Q: Which surface of the target does this minibinder cover?

A: It covers a methionine-rich patch of strands and loops on the Lipocalin-like domain-containing protein from Phocaeicola coprophilus. All structures and binding effects here are predicted, not measured.

Q: The target sequence is: MKLKNLFAMTTIALSLIACSSNEPSDPAMEAAKAVANNYEGTFKMYVMNNNVGESAMTVQIKDQKDGKVSLEIPETGSGSMVMSAFSLTDVLVTQNGENYTLSKADTSLVAGNTNLKIQDFTGTVSGSNAQFKMSVTPGSMPMAITCEFTTTQ

The starting binder, our first parent sequence, is: MRALREFLDRVKDPAEKRVVEQILGQILARHGGREEYVDRRFEEYLRRNPFREPIWGHFRFMARFRAEMEREAERLQQ

In silico complex, binder last:
């Protein structure tokens, strides 16, 4: 009995909030929402300017619901040059007109059983087109892998 | 360069082999093209460091060897 009355009072309060004009949305929240999507394209890996892997893939940009996004990078590469799937979280999104810039400070994360150092991340999104670039260093290796993703047109 | 040649001949992935060969070229250039010296240092490195990594294994191993050879070149310049 009291639970139903509490539910009704909560519903009325929610209705009142919905009837009021919402304050302008946070620009970061709107930008994150706008770029969240699946992007089909080609992921390329370079070591010392050699293409060491090229894979068709779908990169998912997820809205974290906090004004940031995450990039879900599936397992990529071929032969002995395979990189485990990983998630790059807390990516900032800045809008300039119809273009969005993705940025992330240098960070470390775990992919499968390997620590990855991610450096020099940059990205852009415009409509259904996305491009990302970063340097990835697995473990304590003295060399980075240059990674690039570009949507297929 | 027997030890290095045997190592290189076991790299099956052509893309990995190109990178491993480029790393070796950098090591040789850093050490004045001294092939016998670099090969002996590689043979010693192999004895101290087991090679067992199946994914990116040859690249990872050669990158670690390159780091050792860079430290050696810095020592020799003192």
């Amino acid at each position: 009995m009291k639970l139903k009355n509490l539910f009704a009072m909560t519903t009325i309060a929610l209705s009142l909030i919905a009837c009021s004009s919402n304050e302008p949305s946070d620009p970061a929240m709107e930008a994150a929402k706008a770029v969240a999507n699946n992007y089909e394209g080609t992921f390329k890996m370079y070591v010392m300017n050699n293409n060491v892997g090229e894979s068709a893939m779908t990169v998912q940009i997820k809205d974290q619901k906090d004004g940031k996004v995450s990039l879900e990078i599936p397992e990529t590469g071929s032969g002995s040059m395979v990189m485990s799937a990983f998630s790059l979280t807390d990516v900032l999104v800045t809008q300039n007109g119809e273009n969005y810039t993705l940025s992330k400070a240098d960070t470390s994360l775990v992919a499968g059983n390997t620590n990855l150092k991610i450096q020099d991340f940059t990205g852009t999104v415009s409509g259904s087109n996305a491009q990302f670039k970063m340097s990835v260093t697995p473990g304590s290796m003295p060399m980075a892998i240059t990674c690039e993703f570009t949507t297929t047109q | 360069m027997r030890a290095l040649r045997e190592f290189l001949d076991r790299v099956k992935d052509p893309a990995e082999k190109r990178v491993v060969e480029q790393i070796l070229g950098q090591i040789l250039a850093r050490h004045g093209g001294r092939e016998e010296y670099v090969d002996r240092r590689f043979e010693e490195y192999l004895r101290r460091n087991p090679f067992r990594e199946p994914i990116w294994g040859h690249f990872r191993f050669m990158a670690r060897f390159r780091a050792e050879m860079e430290r050696e070149a810095e020592r020799l310049q003192q």

Does Val19→Tyr make it a weaker binder?

A: Yes, it is predicted to be weaker. Val19, in the binder's helix 2, rests against target Val47 and Asn50. The variant has no reliable bound structure, but tyrosine may be too bulky there.

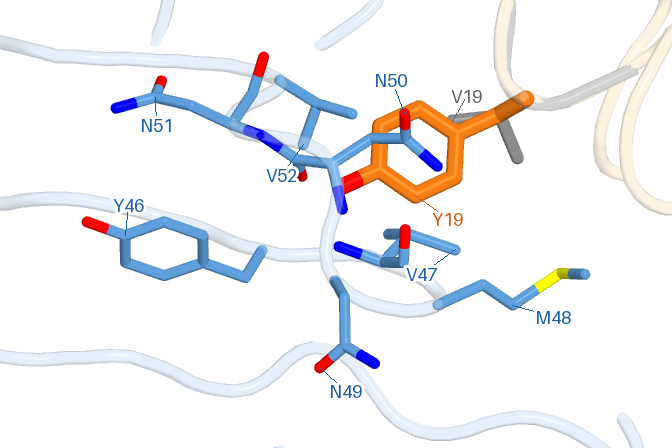
Val19→Tyr overlaid on the parent pose near target Val47 and Asn50, with the old side chain gray, the new one orange and target residues blue. The close-ups each come from a single predicted structure, whose polar contacts are dashed; the text goes by what most predictions agree on, which may be fewer bonds.

Q: How does Ala15→Tyr/Val19→Thr compare with the parent sequence?

A: It probably underperforms. In helix 2, Ala15 touches target Val52. Tyrosine adds bulk there, while threonine makes position 19 more polar. Either could be responsible, and their new contacts are uncertain.

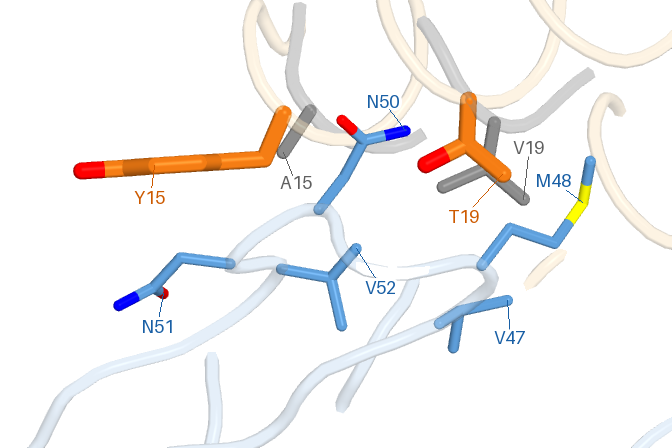
Ala15→Tyr/Val19→Thr near target Val47, Asn50 and Val52.

Q: Is complex formation favoured or disfavoured by Val19→Met/Arg66→Leu?

A: Disfavoured, by prediction. Methionine lengthens the side chain facing target Val47, and leucine replaces a helix 4 arginine lying against target Met143. Without a dependable pose, neither can be singled out.

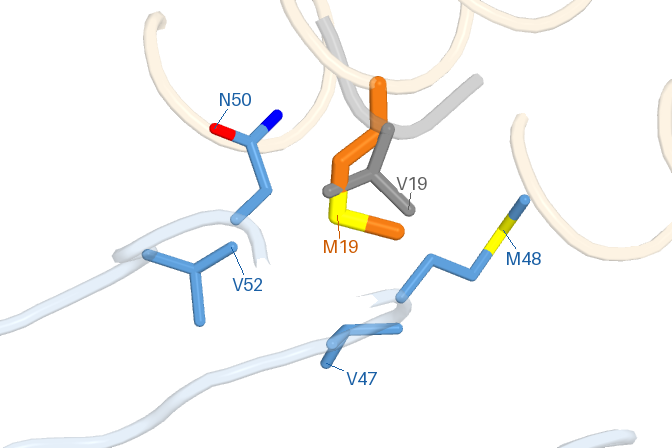
Val19→Met near target Val47 and Asn50.

Q: Does the Ala67→Phe variant lose affinity?

A: No, predicted affinity is about the same, and the parent sequence stays. Ala67, in helix 4, has no consistent target contact, and where the new ring sits is unclear.

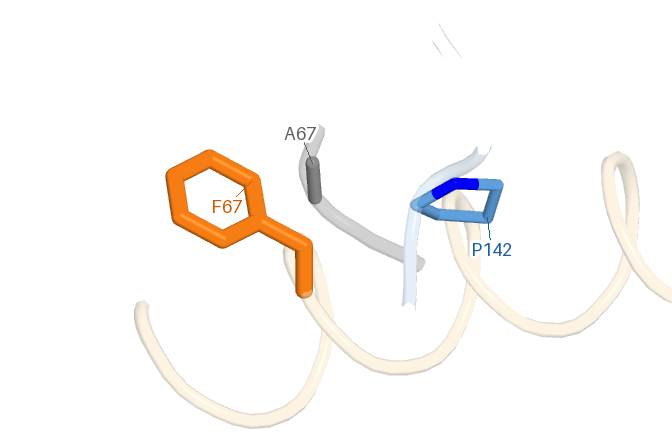
Ala67→Phe near target Pro142.

Q: Might Arg64→His be expected to bind more poorly?

A: No, it should bind better, and it becomes the parent sequence. Arg64, in helix 4, has no lasting contact, whereas histidine settles against target Pro142, as does binder Ala67. A compact ring plausibly fits against proline better than a long, flexible arginine does.

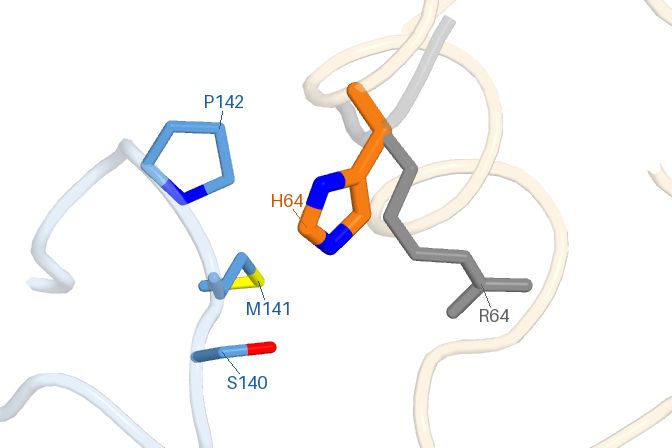
Arg64→His near target Ser140, Met141 and Pro142.

Q: Does Val19→Phe/Arg66→Ile weaken this new parent sequence?

A: Yes, predicted binding is far weaker. Arg66 now only grazes target Met143, while Val19 still sits on target Val47 and Asn50. Crowding by phenylalanine is plausible, but this round gives no trustworthy pose and does not separate the changes.

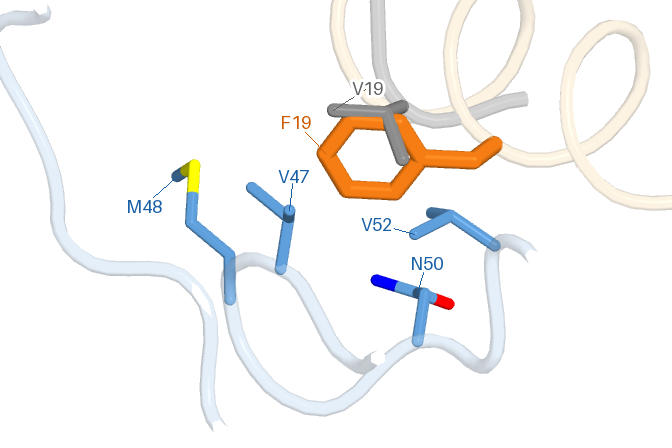
Val19→Phe near target Val47 and Asn50.

Q: How does Trp56→Ile/His64→Leu fare against the parent sequence?

A: It probably does worse. Trp56, in a binder loop, lies against target Ser80, Met81, Val82 and Ile145, with hydrogen bonds to the Ser80 and Val82 backbones. The variant gives up both that broad ring and the histidine on target Pro142. Either loss could matter, and the replacements cannot be placed reliably.

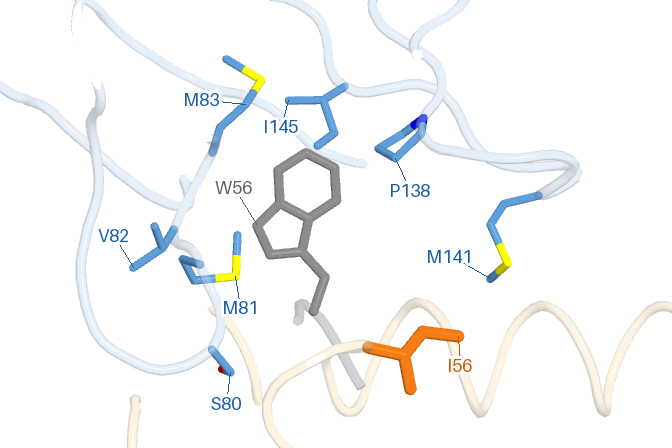
Trp56→Ile near target Ser80, Met81, Val82 and Ile145.

Q: Does Ile55→Pro favour or disfavour complex formation?

A: Neither, as modelled, so it is not kept. Binder Ile55 only brushes target Ser80 and Val82, and proline brushes Ser80. This loop side chain seems to contribute little.

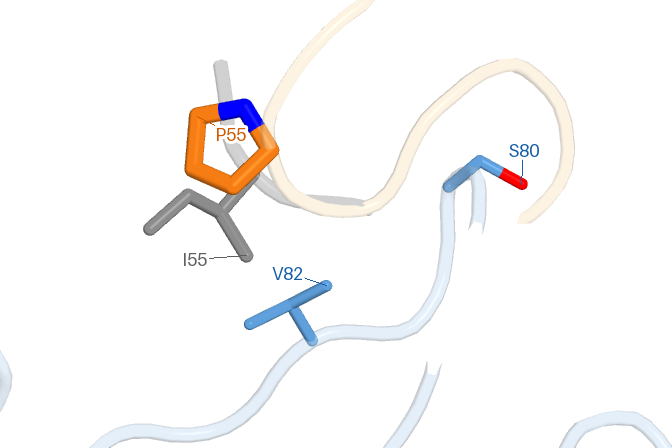
Ile55→Pro near target Ser80 and Val82.

Q: Does Ala63→Gln cost affinity?

A: Yes, a large loss is predicted. Ala63, in helix 4, tucks against target Pro142 and Met143. Glutamine probably needs more room than that site offers, although its placement is unresolved.

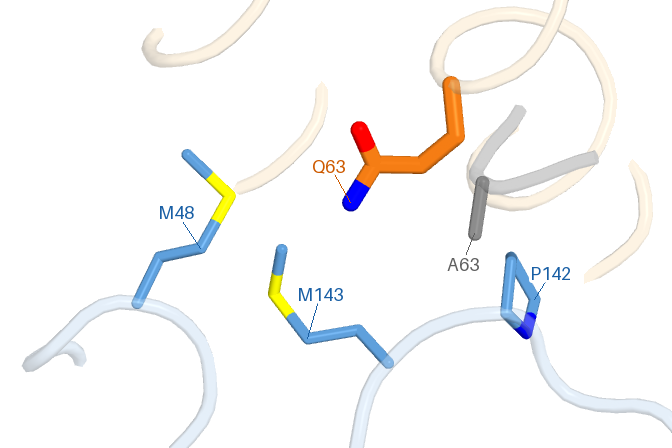
Ala63→Gln near target Met48, Pro142 and Met143.

Q: Might Val19→Phe/Ile55→Asn bind more poorly?

A: Yes, much poorer binding is expected, with no clear bound arrangement. Position 55 makes only glancing contact and tolerates proline, so suspicion again falls on phenylalanine beside target Val47 and Asn50, though it is never tried alone.

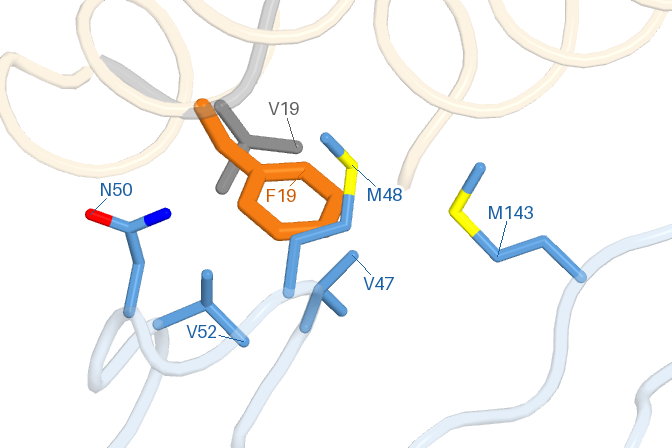
Val19→Phe overlaid on the parent pose near target Val47, Asn50 and Met143.

Q: Does Arg18→Gln/Gln22→Arg make a weaker binder?

A: Yes, according to the prediction. In helix 2, Arg18 skims target Asn50 and Asn51, while Gln22 leans on target Met48 and hydrogen-bonds to its backbone and to Asn50. Arginine may not reproduce the amide's bonds, but the new contacts are uncertain and either change could contribute.

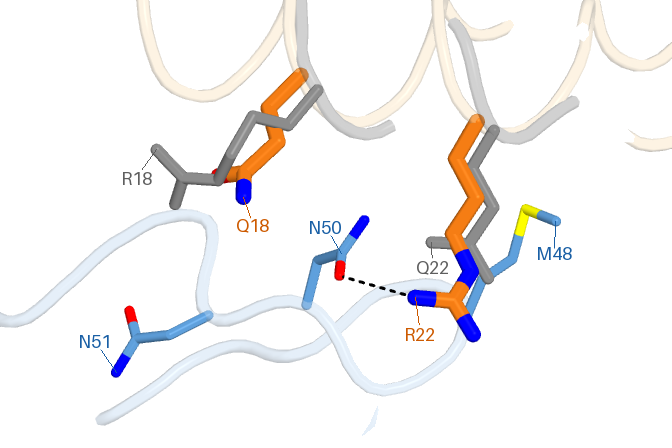
Arg18→Gln/Gln22→Arg near target Met48, Asn50 and Asn51.

Q: How does Val19→Ala compare with the parent sequence?

A: It probably falls far short. No convincing pose emerges, but alanine presumably cannot fill the space against target Val47 and Asn50. Since tyrosine also does worse, the site seems to prefer valine's size and shape.

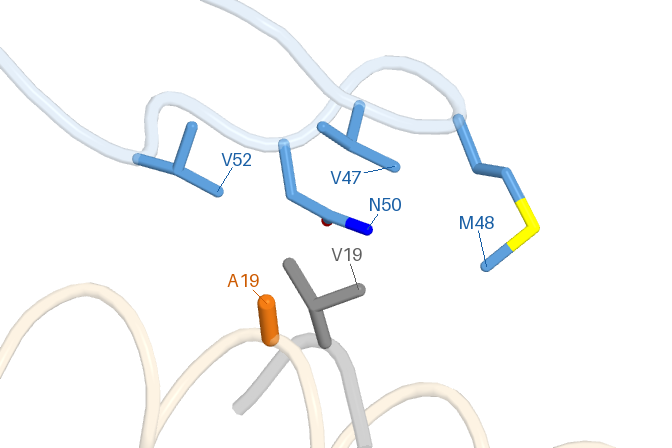
Val19→Ala near target Val47 and Asn50.

Q: Is complex formation favoured or disfavoured by Arg60→Asp?

A: Strongly favoured in the prediction, and the change joins His64 in the parent sequence. Both side chains touch target Met141 from helix 4, while binder Gln26 and Ala67 lose contact with target Met48 and Pro142, respectively. These contacts do not explain the gain; the shorter side chain or reversed charge might.

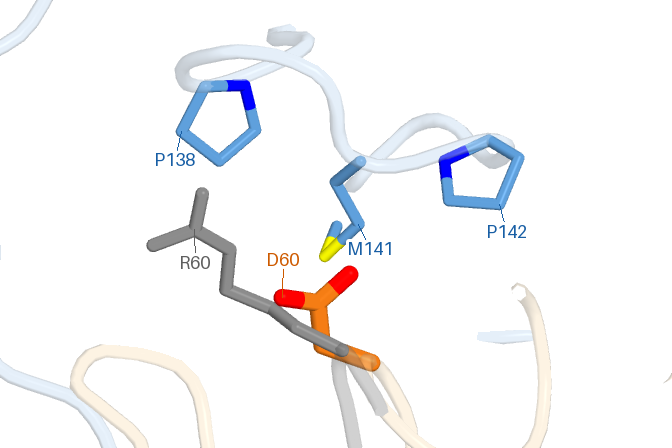
Arg60→Asp near target Pro138, Met141 and Pro142.

Q: Does the His58→Tyr variant lose affinity?

A: Yes, computed affinity drops sharply. His58, in helix 4, has no stable target contact, and the variant's pose is uncertain, so contacts offer no explanation. Tyrosine might disturb the binder's own structure.

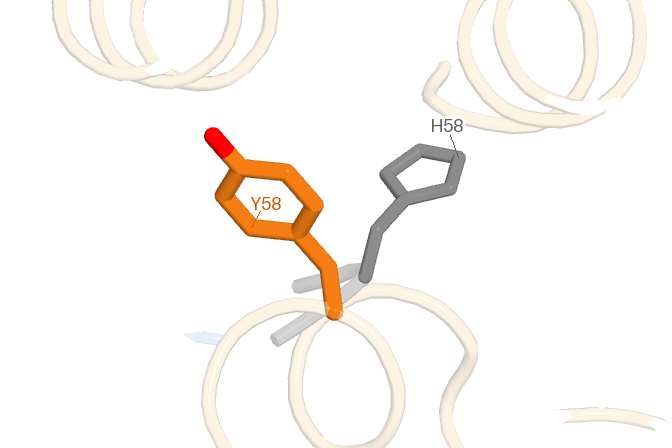
His58→Tyr, with no target residue close enough to draw.

Q: Might Trp56→Phe be expected to bind more poorly?

A: Yes, far poorer binding is expected. Binder Trp56 now spans target Met81, Val82, Met83, Pro138 and Ile145. Phenylalanine picks up target Met141 but loses Val82 and Met83, suggesting that a single ring is too small for this hydrophobic patch.

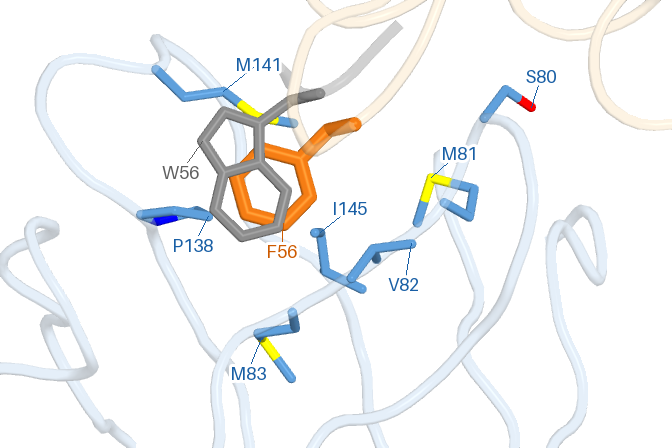
Trp56→Phe near target Met81, Val82, Met83 and Pro138.

Q: Does Ala63→Ser weaken binding?

A: No, predicted binding is essentially unchanged, and alanine stays. Serine keeps the contacts with target Pro142 and Met143. Set beside the glutamine round, this suggests that size matters more than polarity here.

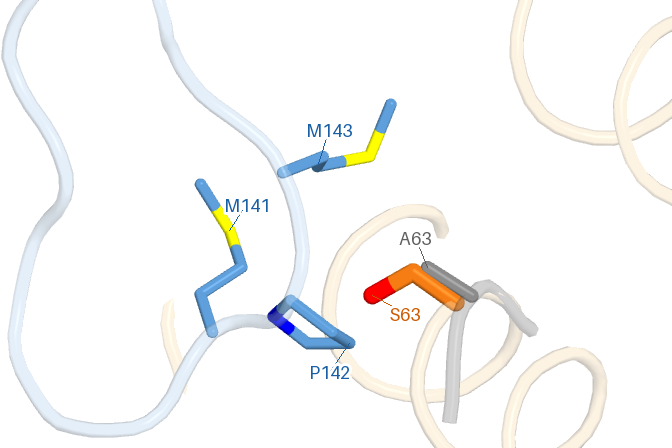
Ala63→Ser near target Pro142 and Met143.

Q: How does Pro54→Thr/Trp56→Tyr fare against the parent sequence?

A: It probably underperforms by a wide margin. Binder loop position 54 has no regular target contact before or after, while tyrosine retains only target Pro138 among tryptophan's partners. That echoes the Trp56→Phe round, although removing proline could also loosen the loop.

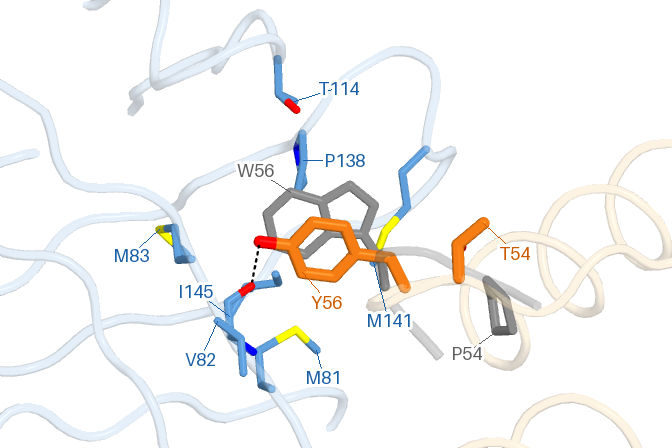
Pro54→Thr/Trp56→Tyr near target Met81, Val82, Pro138 and Ile145.

Q: Does Arg41→Lys/Phe59→Ile favour or disfavour complex formation?

A: It is predicted to favour it strongly, and both changes are kept. Position 41, in helix 3, makes no steady contact either way. In helix 4, Phe59 presses on target Val47, Met81 and Met141, whereas isoleucine only lightly touches these and Met143. Binder Gln26 regains target Met48. The smaller side chain may let its neighbours seat better, but neither change can be credited alone.

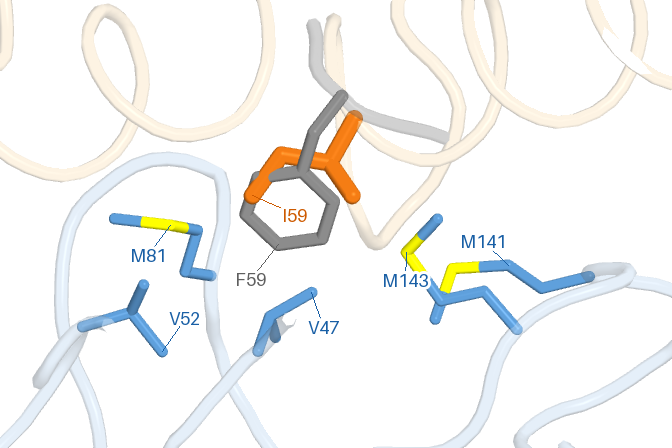
Phe59→Ile near target Val47, Met81, Met141 and Met143.

Q: Which design is best overall?

A: Arg41→Lys/Phe59→Ile/Arg60→Asp/Arg64→His, which is predicted to bind far better than the start. Its sequence is: MRALREFLDRVKDPAEKRVVEQILGQILARHGGREEYVDRKFEEYLRRNPFREPIWGHIDFMAHFRAEMEREAERLQQ

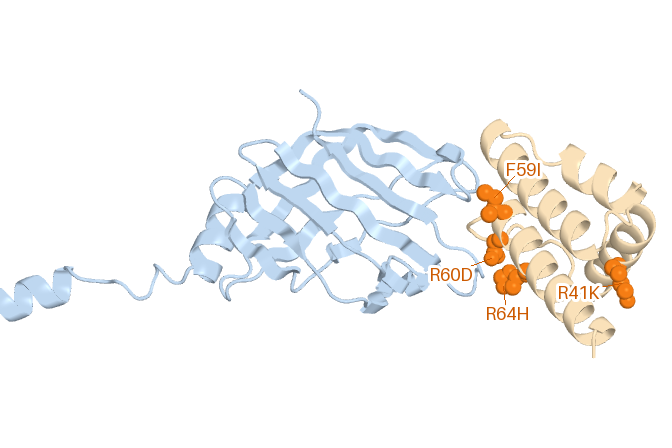
The final complex, with the target pale blue, the binder pale orange and side chains that differ from the start as orange spheres.

Q: What does this target want from a binder?

A: The predictions favour tryptophan at binder position 56, covering the hydrophobic patch around target Met81, Pro138 and Ile145 and hydrogen-bonding to the Val82 backbone. In helix 2, they favour compact Val19 against target Val47 and Asn50. Nearby, binder Gln22 bonds to target Met48 and Asn50, and binder Ile23 meets target Met48 and Met143.

In helix 4, they favour aspartate at 60, a small residue at 63, and histidine at 64, which rests on target Pro142 and, in the final design, hydrogen-bonds to target Ser140. Binder Ile59 and Lys41 are favoured as a pair. The changes to avoid are smaller side chains at 56, shrinking or enlarging Val19, glutamine's bulk at 63 and tyrosine at 58.